Interviewer: The target's only cysteine sits on a helix in the binding site, near a valine and a glutamate. The target is a bacterial helix-turn-helix domain-containing protein, and the binder is an antibody Fv.

Target sequence: MDNEKSGRWLPLLEYAVCKGMSVSTLRRRIKANKIQYELREGKYFLWDDGSFPLEDSNKVVQDLKEEIADLKTYIQYLENNQN

Starting design: VH: QVQLVQSGAEVKKPGSSVKVSCKASGGSISELLISWVRQAPGQGLEWMGWIFPKYDATNYAQKFQGRVIITADESSNTAYMELNSLKSEDTAVYYCAKMKLTDDSADDSDYELYFDIWGQGTMVTVSS VL: DIVLTQTPLSLPVSLGDQASISCRSSQSLLDSDGNSYLHWYLQKPGQSPKLLIYKASNRYSGVPDRFSGSGSGTDFTLKISRVEAEDLGVYFCSQNYDKSKSTFGAGTKLELK

Modelled complex:
Amino acid sequence: MDNEKSGRWLPLLEYAVCKGMSVSTLRRRIKANKIQYELREGKYFLWDDGSFPLEDSNKVVQDLKEEIADLKTYIQYLENNQN
Amino acid sequence: QVQLVQSGAEVKKPGSSVKVSCKASGGSISELLISWVRQAPGQGLEWMGWIFPKYDATNYAQKFQGRVIITADESSNTAYMELNSLKSEDTAVYYCAKMKLTDDSADDSDYELYFDIWGQGTMVTVSS
Amino acid sequence: DIVLTQTPLSLPVSLGDQASISCRSSQSLLDSDGNSYLHWYLQKPGQSPKLLIYKASNRYSGVPDRFSGSGSGTDFTLKISRVEAEDLGVYFCSQNYDKSKSTFGAGTKLELK
Repeated sequence: MDNEKSGRWLPLLEYAVCKGMSVSTLRRRIKANKIQYELREGKYFLWDDGSFPLEDSNKVVQDLKEEIADLKTYIQYLENNQN
Repeated sequence: QVQLVQSGAEVKKPGSSVKVSCKASGGSISELLISWVRQAPGQGLEWMGWIFPKYDATNYAQKFQGRVIITADESSNTAYMELNSLKSEDTAVYYCAKMKLTDDSADDSDYELYFDIWGQGTMVTVSS
Repeated sequence: DIVLTQTPLSLPVSLGDQASISCRSSQSLLDSDGNSYLHWYLQKPGQSPKLLIYKASNRYSGVPDRFSGSGSGTDFTLKISRVEAEDLGVYFCSQNYDKSKSTFGAGTKLELK
């Protein structure tokens, strides 16, 4: 296990800032087991090895499209229910 | 309480560089997320980039990519912003600002991310 | 980049007036956590900016309750119910929806008629 030599654990928000990712995207990746994480006292910590996980370009684009679609749907739900 | 004190005003010629310092007190610079924001005379605020020394991480606004270098020196507890290839439109007050990062509560669903502590500003004048 | 458009750019008032300042975003600032990451700052003459409102509607500590923020998604408003002399200056909206980048509106100068 080589990740301990070159990485560190970041709280969810600090990871989001450093990596330029939304918190909702990170929660989705945690749920899908696509990112290494620990749960400490009810808070997520994410493993940062200094790199961004590399995926096939088509998979990355598709994942981003799905995230956009999910956010648009959630926004529509919230806006409709605020009335 | 963290405080940020910046270096004094500078007058520079076009094509030169400037390096503005931002000394932290009341906390370690290594634990802070420090942004640089500038304001041309009579104009609005323009975010330039940040440094997060704890994670050895930086990010720059696209407009300044390649011209700005943001660093931190833990031994002097000071952050720096260097802007290269100066032009007259770079005449501005340059601020350093600490961003507050708070993960409020146990479920990570309520957090704060904004500029809470600002340096006093450093006037940089670029003229021939 | 996310563009914030403030209107008006200049807002002349009399003391005691209600003031209303708009900020419109080129993209939704509403995150899936239900918060809009739009903040309001006041810069008084000769001073650094200071935070007034965070996440669209939350008053920062020590900010008088005559300041209120509203809106969600793309359209946001800052209201001052009764303008006092200490409220004069330039108001900026700012976004942190993109957690790694910030942008600012052009500012609204609140000034005496």

How do we read the results?

Designer: Every structure and binding effect here comes from computation, not measurement. H: and L: mark the antibody's heavy and light chains, each numbered sequentially, and unprefixed residues belong to the target. Each candidate is compared with the reference, the best design so far.

Interviewer: What is the net effect of H:K54L with H:Y55D, in CDR-H2?

Designer: A large predicted loss, so the starting design remains the reference. H:Lys54 forms a salt bridge with Glu14, while H:Tyr55 hydrogen-bonds to Glu14 and Arg8 and lies against Leu10 and Cys18. The candidate has no reliable pose to inspect, but removing a positive charge and adding a negative one near Glu14 is plausibly unfavorable.

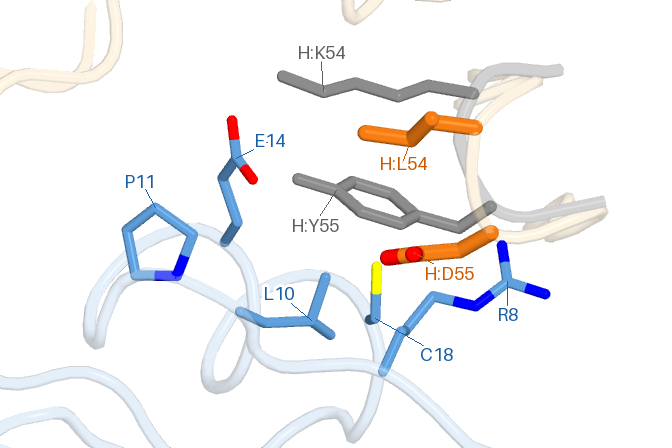
H:K54L and H:Y55D near Arg8, Leu10, Glu14 and Cys18, with old side chains gray, new ones orange and target residues blue. The close-ups each come from a single predicted structure, whose polar contacts are dashed; the text follows the consensus of the predictions, so the two can differ.

Interviewer: Is H:Y55E with H:S109Q an improvement?

Designer: No, a predicted regression. H:Glu55 still reaches Leu10 and Cys18, but tyrosine's hydrogen bond to Glu14 gives way to a close approach of like charges. In CDR-H3, H:Gln109 rests against Arg27, which serine only grazes. Repulsion is the likelier culprit, though the substitutions are not separated.

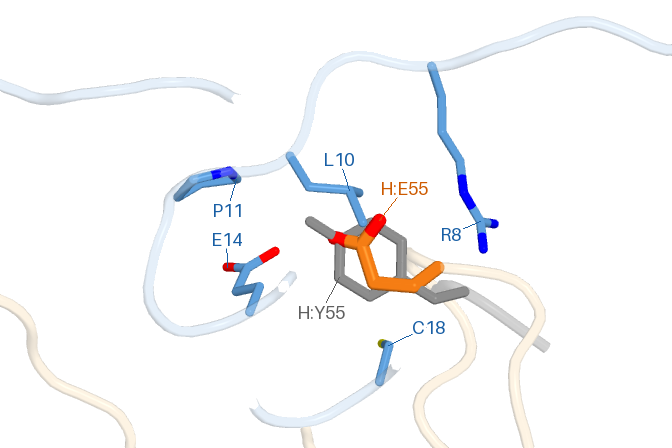
H:Y55E beside Arg8, Leu10, Glu14 and Cys18.

Interviewer: What happens if we go with L:D98F, in CDR-L3?

Designer: Predicted binding improves, and this becomes the reference. The aspartate has no lasting target contact, whereas phenylalanine lies against Ser22 and its backbone hydrogen-bonds to that of Met21. The ring seems to settle the antibody against this target loop. Elsewhere, H:Asp103 gains hydrogen bonds to the backbone of Leu12 and Leu13, while H:Asp108 loses one to Arg27.

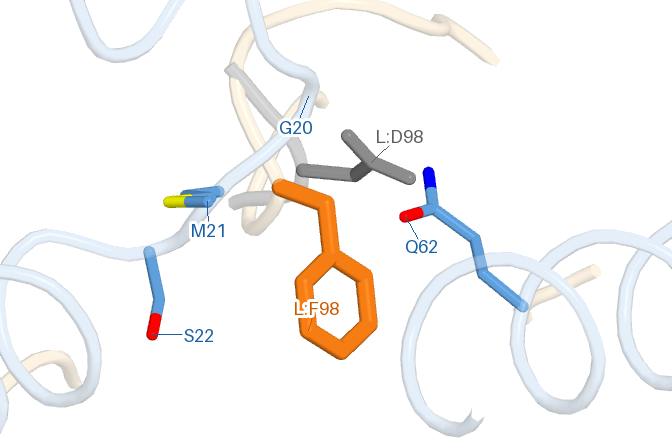
L:D98F beside Gly20, Met21 and Ser22.

Interviewer: In which direction does H:Y111Q, in CDR-H3, push binding?

Designer: Downward, in the prediction. Tyrosine covers Leu12, Leu13 and Val23, while glutamine only skims Leu12, Val23 and Arg27. L:Ser32 also loses its hydrogen bonds to Ser24 and Arg27. In this setting, those losses apparently outweigh a new salt bridge from H:Asp108 to Arg27.

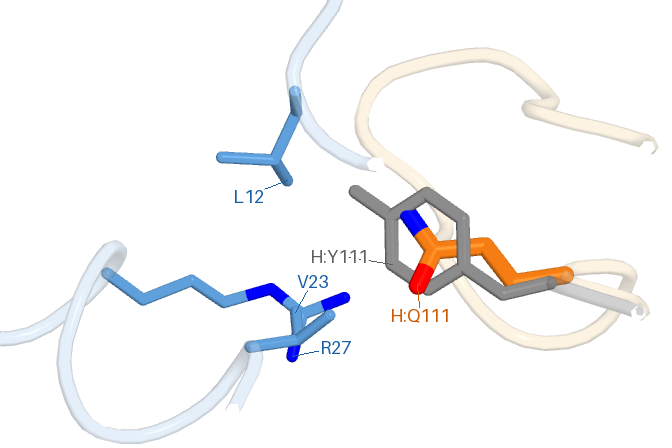
H:Y111Q near Leu12, Val23 and Arg27.

Interviewer: Does H:L113E, in the same loop, make the binder less effective?

Designer: Yes, it is predicted to be far less effective. Leucine sits against Val17, but glutamate merely brushes Leu13, and H:Asp103 loses its hold on Pro11 and Leu12. A carboxylate is costly to strip of water, and this hydrophobic surface probably offers nothing in return.

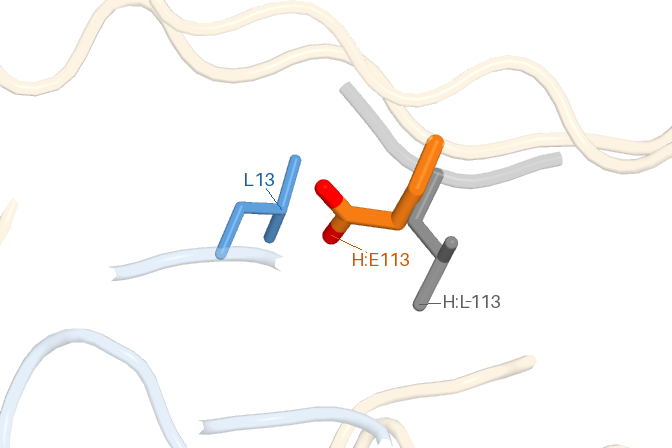
H:L113E near Leu13.

Interviewer: What is the net effect of L:S32D with L:K99P?

Designer: A predicted gain, and both enter the reference. In CDR-L1, L:Ser32 hydrogen-bonds to Ser24 and Arg27; aspartate retains a bond to Ser24 and adds a salt bridge with Arg28. The pose shifts, and L:Asp33 pairs with Arg27. L:Pro99 touches Leu13, Ala16 and Val17 as lysine does, but without a charge and with a stiffer backbone. Either substitution could be responsible.

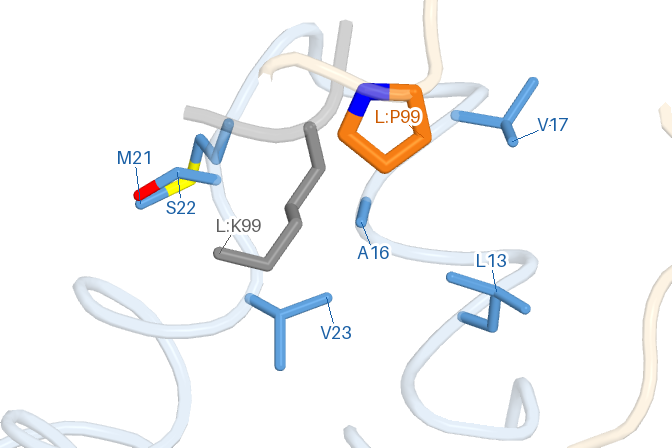
L:K99P beside Leu13, Ala16 and Val17.

Interviewer: Does H:L33W, in CDR-H1, improve binding together with L:P99F?

Designer: No, the model shows a large regression. Tryptophan meets Val17 as leucine does, and phenylalanine adds Val23 to proline's contacts. But the pose moves, H:Lys54 loses its bonds to Glu14 and Arg8, and H:Tyr55 no longer lies against Arg8. The extra bulk around Val17 may lever CDR-H2 out of place.

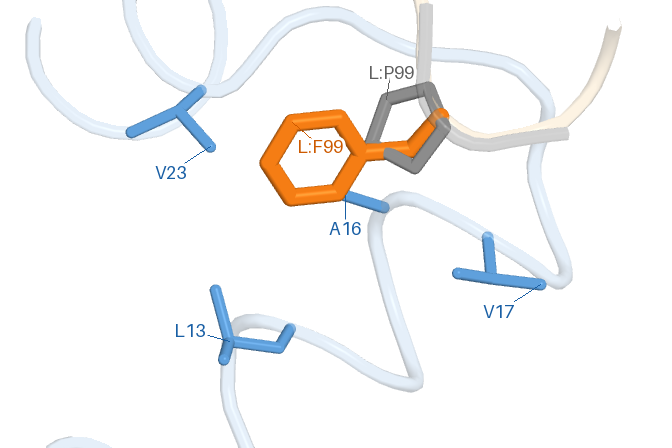
L:P99F beside Leu13, Ala16, Val17 and Val23.

Interviewer: What happens with H:D104G and H:Y111Q together?

Designer: Predicted binding improves, and both are carried forward. Position H:104 only grazes Lys43, before and after. H:Gln111 keeps Leu13 but gives up tyrosine's contacts with Leu12, Val23 and Arg27, while H:Asp103 regains a hydrogen bond to the Leu12 backbone. Glycine may help the loop settle. H:Y111Q alone is unfavorable in the earlier reference, but the light chain has also changed since, so glycine cannot take sole credit.

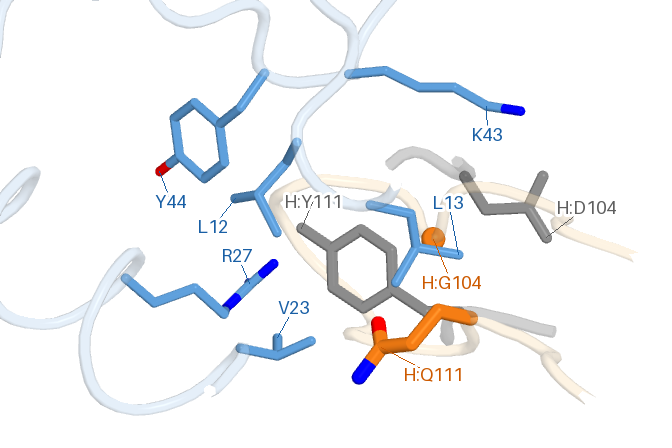
H:D104G and H:Y111Q near Leu12, Leu13, Val23, Arg27 and Lys43.

Interviewer: Which way does H:L33V push binding?

Designer: Nowhere; the prediction stays put, and so does the reference. The shorter valine hardly reaches Val17, which leucine contacts directly, and the pose shifts. Other residues also surround Val17, which may make this contact dispensable.

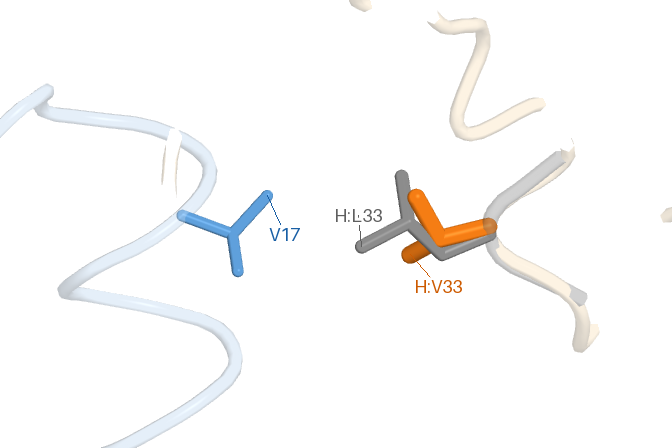
H:L33V near Val17.

Interviewer: Do H:D103S and L:D32Y make the binder less effective?

Designer: Yes, less effective by prediction. H:Asp103 touches Pro11 and hydrogen-bonds to Lys43 and the backbone of Leu12 and Leu13; serine keeps only the Leu13 bond. A carboxylate suits the start of a helix, where backbone amides lack partners. L:Tyr32 holds on to Ser24 but forfeits the Arg28 salt bridge. Both losses may matter.

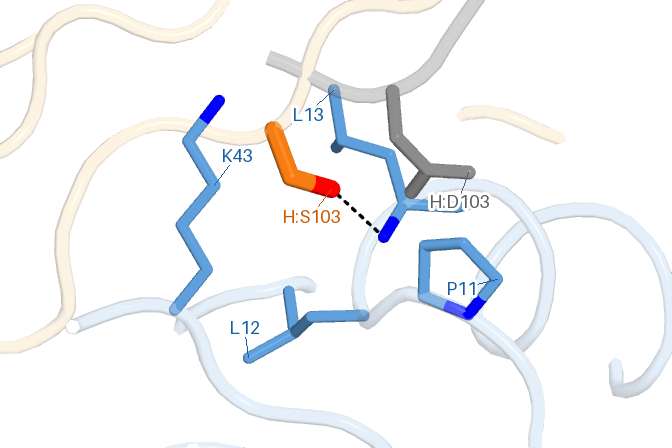
H:D103S beside Pro11, Leu12, Leu13 and Lys43.

Interviewer: What is the net effect of H:A106P with L:D33L?

Designer: No real change in predicted binding, so neither is kept. H:Ala106 makes backbone hydrogen bonds to Arg27 and Gly42; proline loses them, but stays against Tyr44 and adds Leu39. L:Leu33 trades the Arg27 salt bridge for simple contact, and L:Asp32 lets go of Arg28. However, L:Asp31 now pairs with Arg27, which may help compensate.

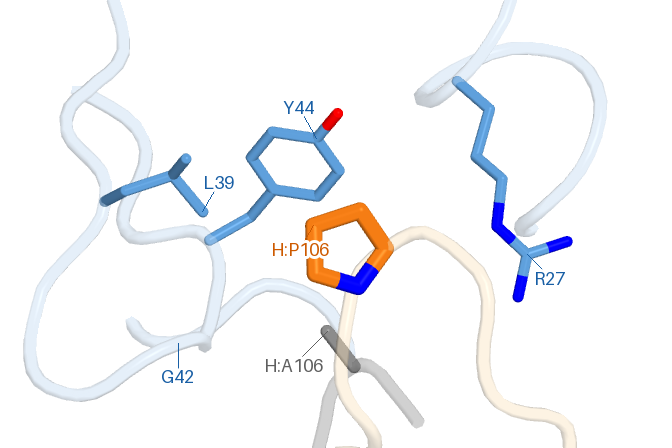
H:A106P near Arg27, Leu39, Gly42 and Tyr44.

Interviewer: Is H:K54R with L:D31E an improvement?

Designer: No, it is a predicted step backward. Arginine keeps lysine's backbone hydrogen bond to Arg8 but, despite its charge, misses the Glu14 salt bridge. L:Glu31 hydrogen-bonds to Ser24, which aspartate scarcely reaches, yet L:Asp33 loses Arg27. The new bonds apparently fail to repay the lost charge pairs.

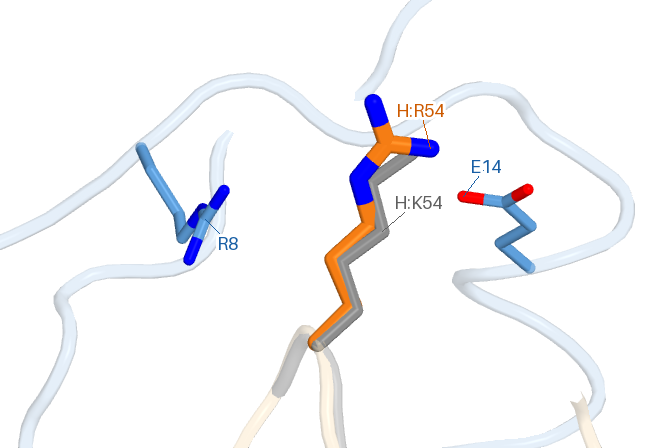
H:K54R near Arg8 and Glu14.

Interviewer: What happens if we go with H:L101I and H:G104Y, both in CDR-H3?

Designer: Modelled binding weakens. Isoleucine keeps leucine's contact with Leu13 but exchanges Val17 for Glu14. Tyrosine reaches Leu12, Val23 and Arg27, far more than glycine does, yet neighboring H:Asp103 loses its hydrogen bonds to Leu12 and Lys43. The added surface may come at the expense of the loop's fit.

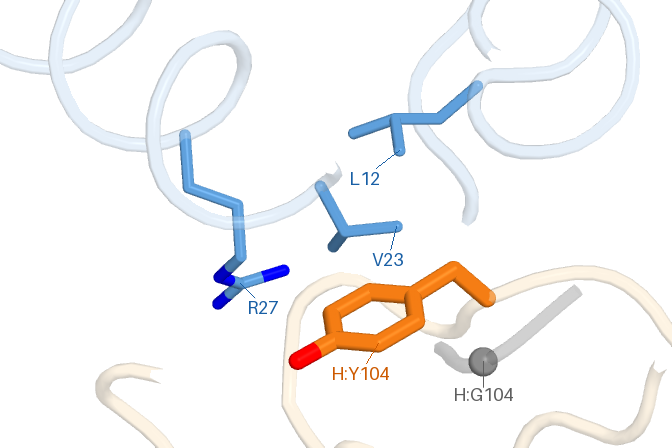
H:G104Y beside Leu12, Val23 and Arg27.

Interviewer: In which direction does H:Y55H move binding?

Designer: Neither way, as predicted, and tyrosine stays. Histidine likewise lies against Arg8, Leu10 and Cys18 and hydrogen-bonds to Glu14, adding a bond to Arg8. A smaller ring with a hydrogen-bond donor seems able to do the same job.

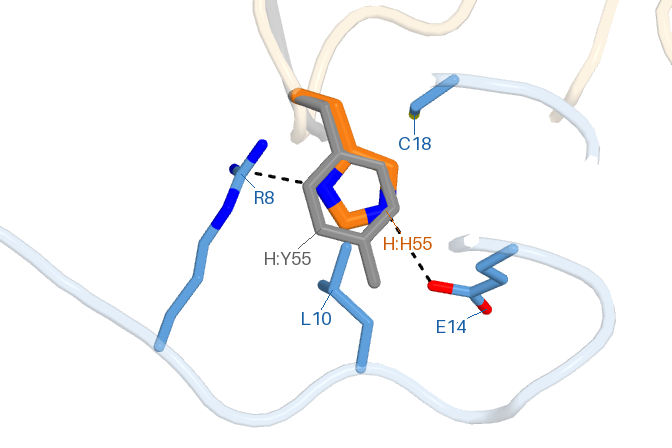
H:Y55H beside Arg8, Leu10, Glu14 and Cys18.

Interviewer: Do the reversions H:Q111Y and L:D32S leave the binder less effective?

Designer: Yes, weaker binding is expected. Tyrosine adds Val23 to glutamine's Leu13 contact, and serine hydrogen-bonds to Ser24. But the Arg28 salt bridge disappears, along with the one between L:Asp33 and Arg27. This fits a role for acidic residues in CDR-L1, without settling which residue is preferable at H:111.

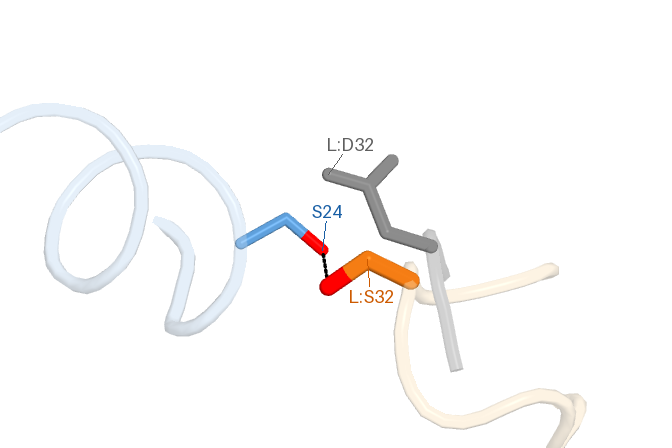
L:D32S beside Ser24.

Interviewer: What is the net effect of H:Y55W?

Designer: Essentially none in the prediction, so the reference stands. Tryptophan covers Arg8, Leu10, Glu14 and Cys18 as tyrosine does, keeps a hydrogen bond to Glu14 and adds a backbone bond to Arg8. The site seems to accept a larger ring without rewarding it.

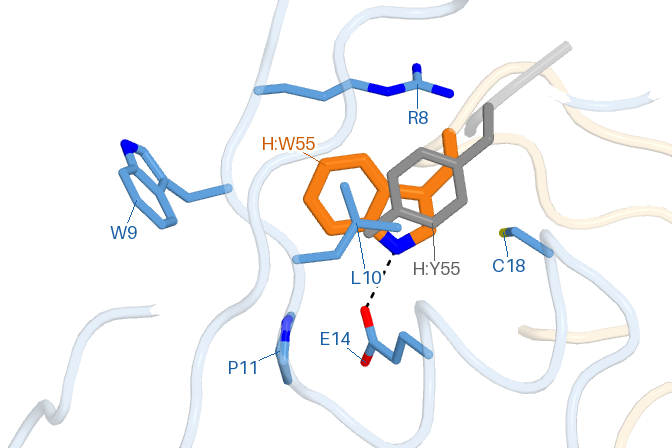
H:Y55W beside Arg8, Leu10, Glu14 and Cys18.

Interviewer: Which design is best overall?

Designer: The one carrying H:D104G, H:Y111Q, L:S32D, L:D98F and L:K99P. It is predicted to bind far better than the starting design, with a confidently modelled interface.

Final design: VH: QVQLVQSGAEVKKPGSSVKVSCKASGGSISELLISWVRQAPGQGLEWMGWIFPKYDATNYAQKFQGRVIITADESSNTAYMELNSLKSEDTAVYYCAKMKLTDGSADDSDQELYFDIWGQGTMVTVSS VL: DIVLTQTPLSLPVSLGDQASISCRSSQSLLDDDGNSYLHWYLQKPGQSPKLLIYKASNRYSGVPDRFSGSGSGTDFTLKISRVEAEDLGVYFCSQNYFPSKSTFGAGTKLELK

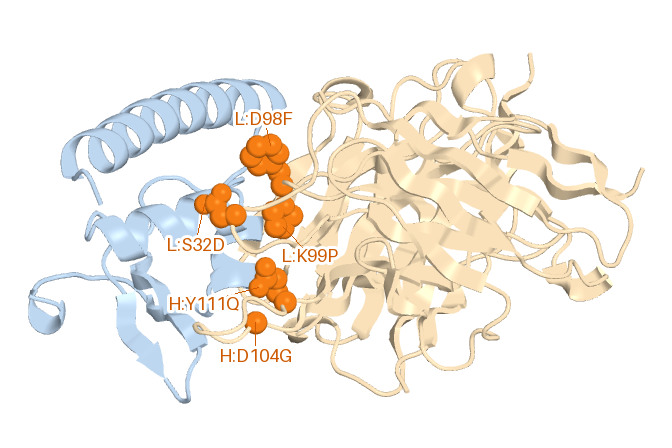
The whole final complex, with the target pale blue, the binder pale orange and side chains that differ from the start as orange spheres.

Interviewer: So what does this target want from a binder?

Designer: The predictions favor a hydrophobic center with matched polar groups around it. Leu13, Ala16 and Val17 are covered by H:Trp50, H:Leu101, H:Leu113 and L:Pro99, while phenylalanine at L:98 suits Met21 and Ser22. Around Glu14, they favor lysine at H:54 and a hydrogen-bonding ring at H:55, whether tyrosine, histidine or tryptophan. Aspartate at H:103 suits the backbone of Leu12 and Leu13, and CDR-L1 aspartates suit Arg27 and Arg28. Glycine at H:104 and glutamine at H:111 are supported only as a pair.

They disfavor an acid at H:113 and, with less certainty because those substitutions come in pairs, an acid at H:55 or extra bulk around Val17 and at H:104. Added contact is not predicted to pay when it disrupts the surrounding salt bridges and backbone hydrogen bonds.